Interviewer: A phenylalanine on a helix, with leucines and an isoleucine nearby, marks this site on a cyclase/dehydrase from Actinomycetota. The binder is a nanobody, numbered sequentially along its chain.

The target sequence is: MIEIERVGRVNAPISDVWTVVSDANRAPDWFSFADRTDVIEGTGVGQRRTQHGRWDGKRSEIDQEIIEFIPDKLIAWKHTAERLNGKPAPVYSSSSVFRIELEPDGDATIVRLRTLQQPADTLRKIAMKLFGTRDITRRMEDSLHRLRSAVDGS

The starting nanobody is: QVQLQESGGGLVMTGGSLRLSCAVSGRTSSLAIVAWFRQAPGKEREFVSGMFLSVGVTYSADSVKDRFTISRDKTKNTVYLQMNSLKPEDTAVYYCAAVRARSFFDPLDPDDYDYWGQGTQVTVSS

How do they meet?

Designer: That phenylalanine is the target's F131, touched by the binder's A32, F52, A101 and F105. Binder F52 also covers target L123, I126, A127 and L130, while CDR3 reaches target W55 and Y92. Every structure and outcome here comes from a prediction, with no laboratory measurement behind it. Each trial edits the best design so far, the template, and is judged against it.

Interviewer: What does S54→Q do in the binder's CDR2?

Designer: Predicted binding is essentially unchanged. Serine only grazes target L130, and glutamine does the same, which suggests a rim position with room to spare. Binder R102 gains contact with target D56, but the template stays.

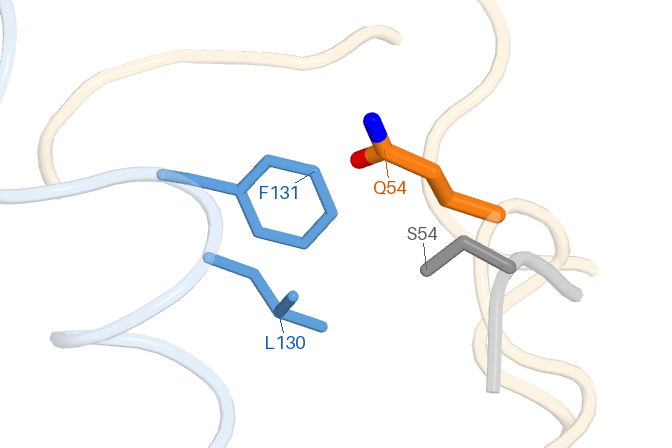
S54→Q near target L130 and F131, with the old side chain gray, the new one orange and target residues blue. Each close-up shows one of several predicted models, with close polar atoms joined by dashes; the text goes by what most predictions agree on, which may be fewer bonds.

Interviewer: And Y59→A/F104→L, in CDR2 and CDR3?

Designer: The pair comes out behind in the prediction. In the template, binder Y59 rests on target L123 and binder F104 on target W55. Removing both rings may cost too much nonpolar contact, but the model cannot place this variant reliably, and neither edit can be singled out.

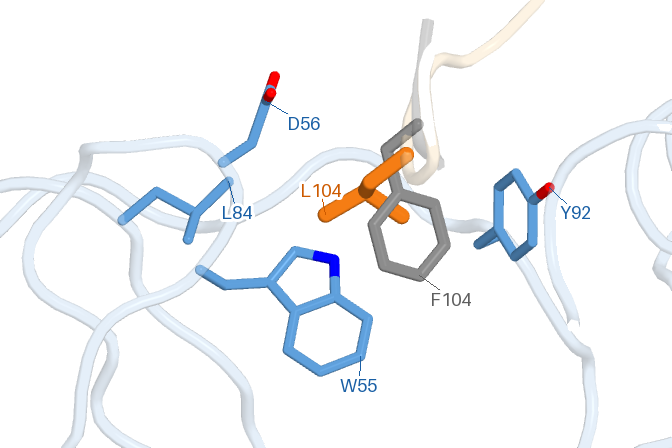
F104→L with target W55, D56, L84 and Y92.

Interviewer: What about S103→M/P107→F, both in CDR3?

Designer: This design is more likely to bind, by the model, and becomes the template. Serine 103 merely brushed the target, whereas methionine lies against its W55, G132, D135 and I136. Proline 107 touched target L123, and phenylalanine extends that to R124 and A127.

There are costs. Binder D106 loses its backbone hydrogen bond to target Y92 and its salt bridge to R124, binder L108 leaves target L123, and binder R102 approaches the similarly charged target K58. The added packing probably outweighs these, though the credit belongs to the pair.

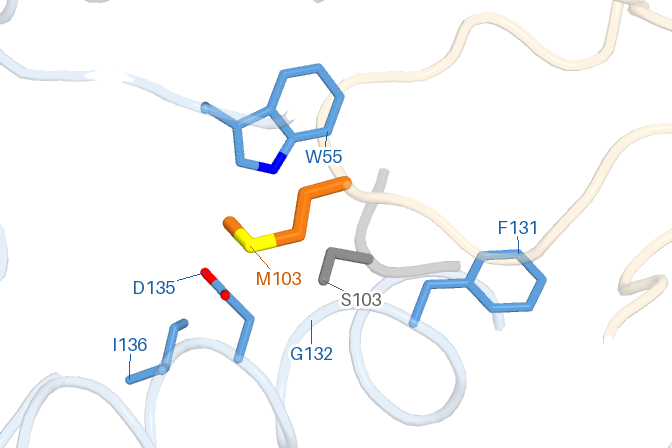
S103→M with target W55, F131, G132, D135 and I136.

Interviewer: How does I33→E/F104→R fare, in CDR1 and CDR3?

Designer: Predicted binding is sharply reduced. Binder I33 sits against target F131 in the template, and binder F104 against target W55 and L84. No dependable pose emerges, but a likely explanation is that charged groups are costly to bury against these nonpolar side chains.

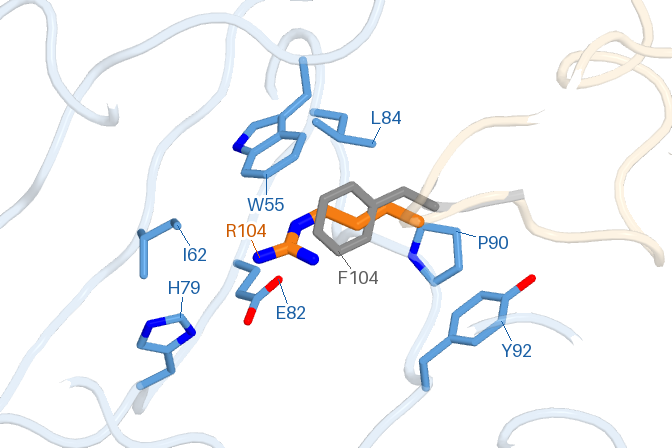
F104→R with target residues including W55, E82, L84 and Y92.

Interviewer: Then V55→T/L108→F, in CDR2 and CDR3?

Designer: The prediction is about level, so the template stands. Threonine, shaped much like valine, keeps the contact with target L130. Leucine 108 had no consistent partner, and phenylalanine only skims target L123 and R124. Binder M103 trades target D135 for M128 and F131, while binder I33 slips off F131. Contacts seem to shift without a net gain.

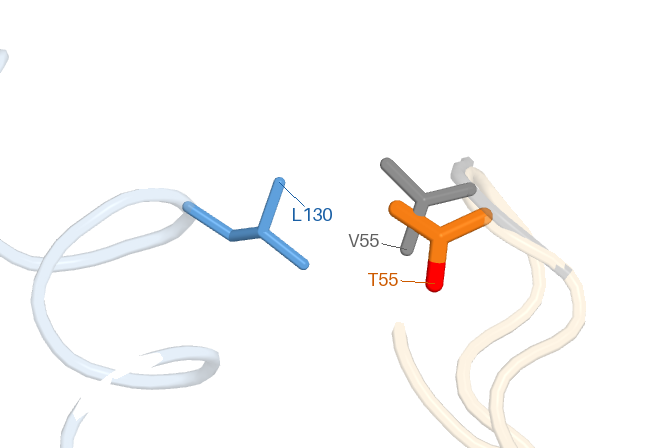
V55→T beside target L130.

Interviewer: What happens with F104→G alone?

Designer: It is computed to be unfavorable. The ring lay against target W55 and L84, while glycine makes only glancing contact with those residues, K58 and P90. Here the loss belongs to position 104. The ring's broad surface probably matters, and glycine may also loosen the loop.

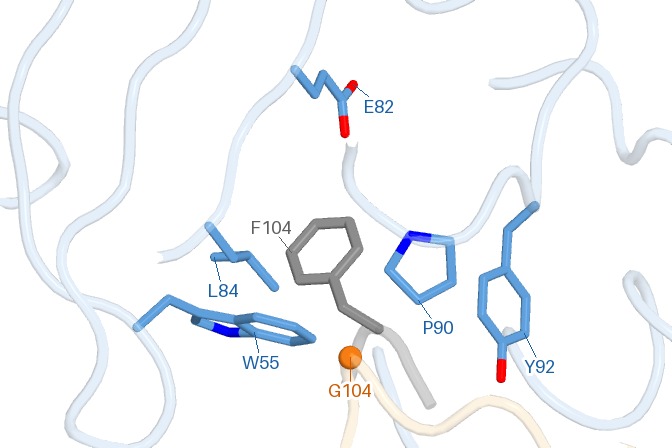
F104→G with target W55, E82, L84, P90 and Y92.

Interviewer: And I33→A/F105→Y?

Designer: That variant is much less likely to bind, by the model, and its placement is uncertain. Alanine shortens the side chain that touched target F131. Binder F105 hydrogen-bonds to target Y92 through the backbone, which tyrosine could in principle preserve, although its hydroxyl needs room and a partner. Either edit, or both, could be responsible.

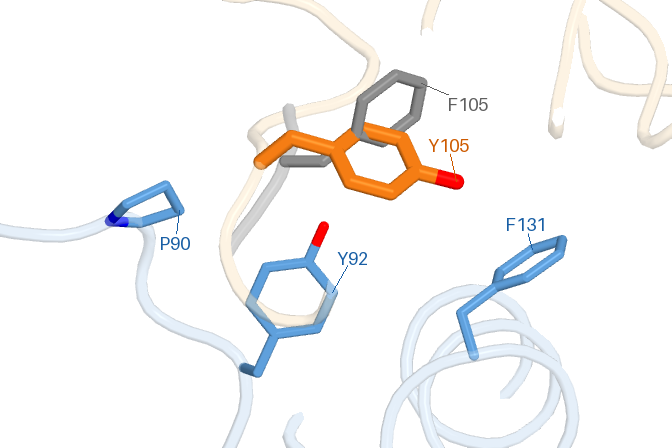
F105→Y with target P90, Y92 and F131.

Interviewer: Where does S54→A/M103→G land?

Designer: Behind the template in the prediction. Alanine 54 loses the faint touch on target L130. Glycine 103 only brushes target W55 and F131, where methionine pressed against W55, G132, D135 and I136. The missing methionine is the bigger structural change and the likelier cause, but this trial doesn't isolate it.

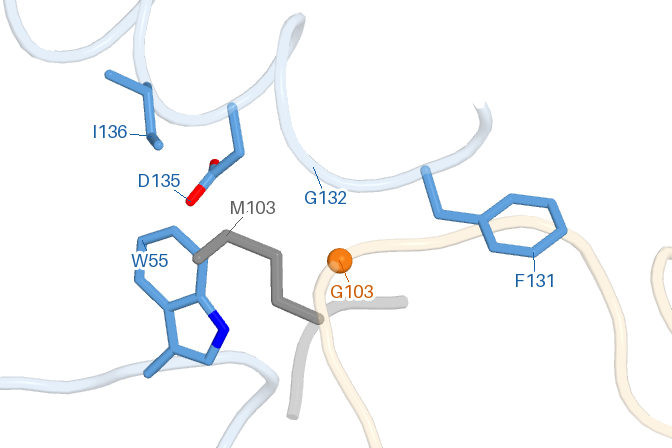
M103→G with target W55, F131, G132, D135 and I136.

Interviewer: What of F52→R/R102→I, in CDR2 and CDR3?

Designer: It is computed to be strongly unfavorable. Binder F52 spans the target's hydrophobic helix face, from L123 to F131, and arginine brings a charge to that surface. Isoleucine 102 would remove the repulsion from target K58, but it replaces an arginine lying against target W55 and the acidic D56. With no trustworthy pose, both explanations remain inferences.

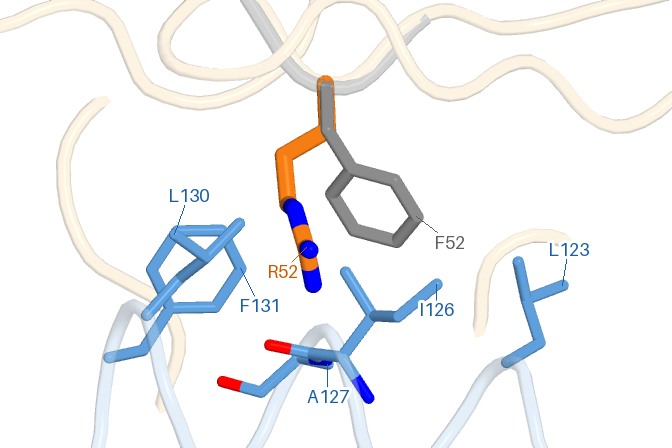
F52→R, with the variant laid onto the earlier design's pose, beside target L123, I126, A127, L130 and F131.

Interviewer: How about S54→D on its own?

Designer: Predicted binding is reduced. Aspartate loses serine's light contact with target L130, which hardly explains the result. Since neutral glutamine was tolerated in the starting design, a negative charge may be unwelcome beside this nonpolar patch.

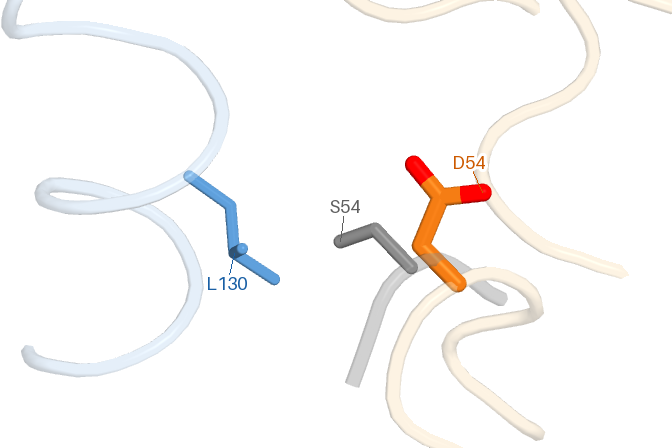
S54→D near target L130.

Interviewer: And A101→G/F107→R, both in CDR3?

Designer: The prediction puts it far behind, with no reliable pose. Glycine removes the methyl group that met target F131. Arginine replaces the ring lying on target L123, R124 and A127, and could repel R124. Both plausibly hurt, in unknown proportions.

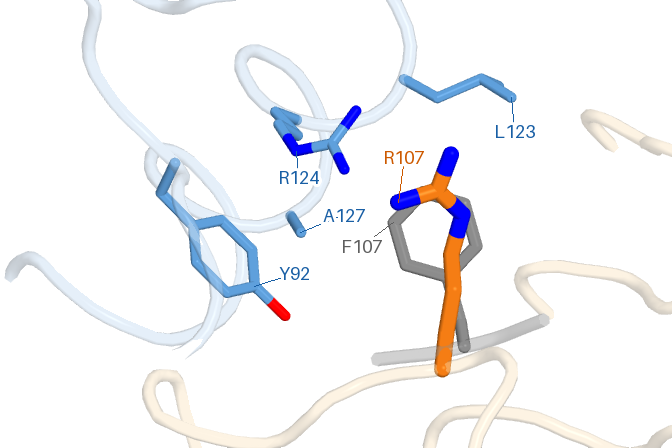
F107→R with target Y92, L123, R124 and A127.

Interviewer: What does V99→I do, near the start of CDR3?

Designer: The design is less likely to bind, by the model. Valine has no consistent contact with the target, and the variant's pose is uncertain, so the contacts offer no explanation. The extra carbon might disturb how the loop sits on the nanobody.

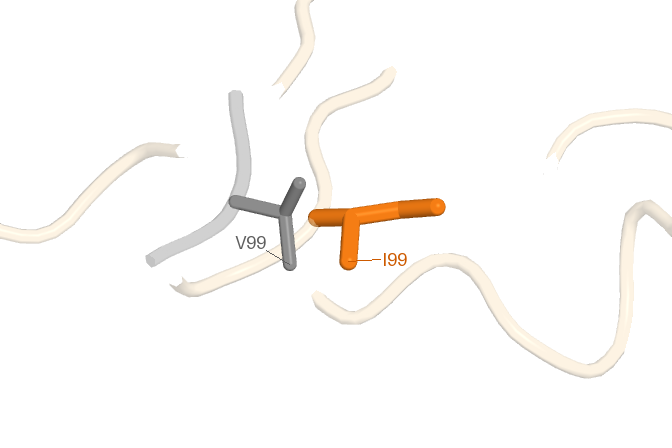
V99→I, with no target residue close enough to be drawn.

Interviewer: How does M103→S/L108→D turn out?

Designer: It is computed to be unfavorable. Serine 103 keeps contact with target W55 and forms a backbone hydrogen bond to D56, but gives up methionine's reach to G132, D135 and I136. Neither leucine nor aspartate at 108 holds a steady contact. As with glycine, a short residue at 103 accompanies a setback, although the new charge could contribute.

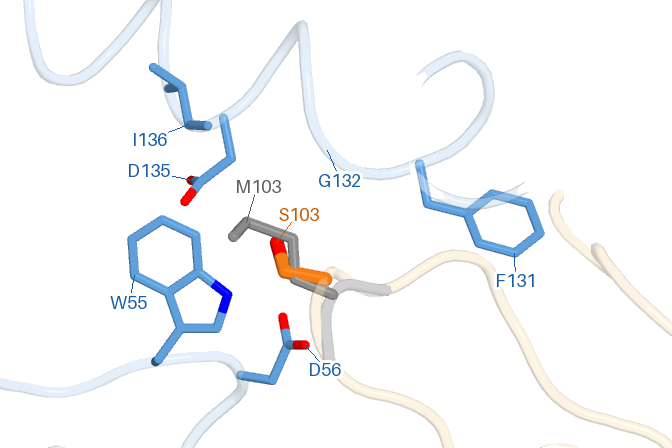
M103→S with target W55, D56, F131, G132, D135 and I136.

Interviewer: And A32→G, in CDR1?

Designer: Predicted binding is greatly improved, and this becomes the template. Alanine sat against target F131, while glycine scarcely touches it. The gains appear elsewhere: binder R100 forms a salt bridge with target D56, and binder M103 leaves target D135 and picks up Y92 and M128. Losing the methyl group may relieve crowding, or free the backbone, so that CDR3 settles more closely.

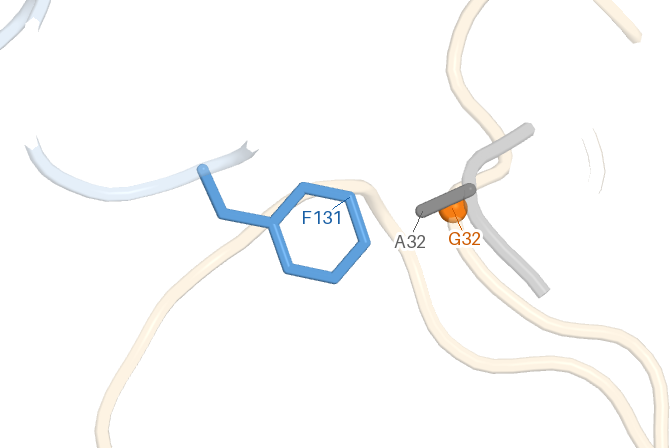
A32→G beside target F131.

Interviewer: What about Y59→H/F104→V?

Designer: It comes out far behind in the prediction, and the model finds no convincing placement. Histidine is smaller and more polar than the tyrosine on target L123, and valine is much shorter than the ring on target W55 and L84. That fits the earlier trials at 104, but position 59 is never changed alone, so its share is unknown.

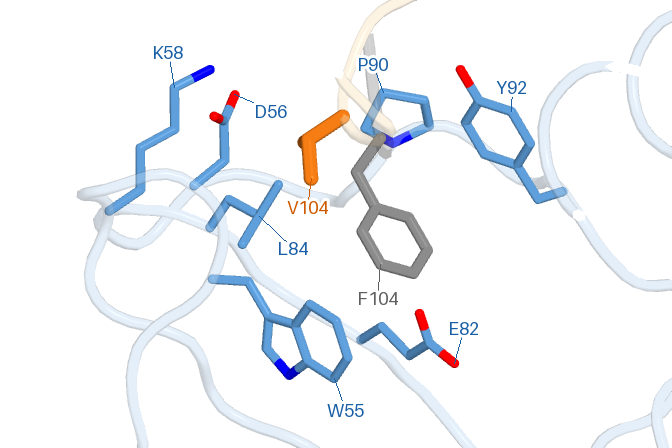
F104→V with target residues including W55, L84, P90 and Y92.

Interviewer: Which design is best overall?

Designer: The one carrying A32→G/S103→M/P107→F. By the model, it is far more likely to bind than the starting nanobody, and its interface is confidently predicted.

Its sequence is: QVQLQESGGGLVMTGGSLRLSCAVSGRTSSLGIVAWFRQAPGKEREFVSGMFLSVGVTYSADSVKDRFTISRDKTKNTVYLQMNSLKPEDTAVYYCAAVRARMFFDFLDPDDYDYWGQGTQVTVSS

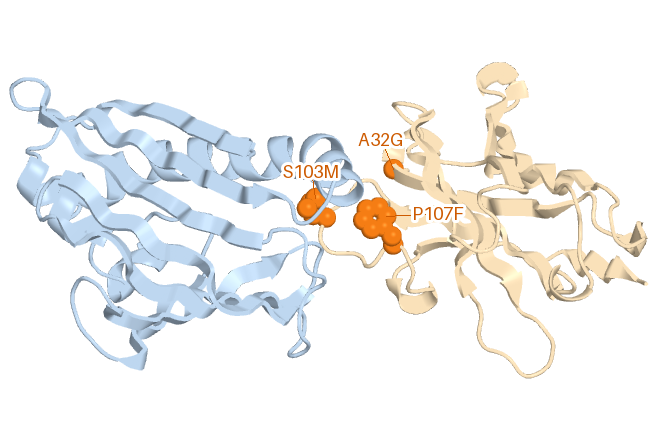
The whole final complex, with the target pale blue, the binder pale orange and side chains that differ from the start as orange spheres.

Interviewer: So what does this target want from a binder?

Designer: The predictions favor broad nonpolar coverage of the helix from target L123 to F131. The binder's F52 spans it, with V55 on L130, V57 on I126, and Y59 and F107 on L123. Binder I33, A101 and F105 gather around target F131, where position 32 does better as glycine than alanine.

In CDR3, they favor phenylalanine at 104 against target W55 and L84, and a long, flexible methionine at 103 reaching target Y92, M128, F131 and G132. Polar contacts complete the fit: binder R100 and R102 form salt bridges with target D56, and binder F105 makes a backbone hydrogen bond to target Y92.

They argue against glycine at 104, aspartate at 54 and isoleucine at 99. On the weaker evidence of paired edits, they also discourage charges at 33, 52, 104 and 107, and smaller side chains at 33, 59 and 103.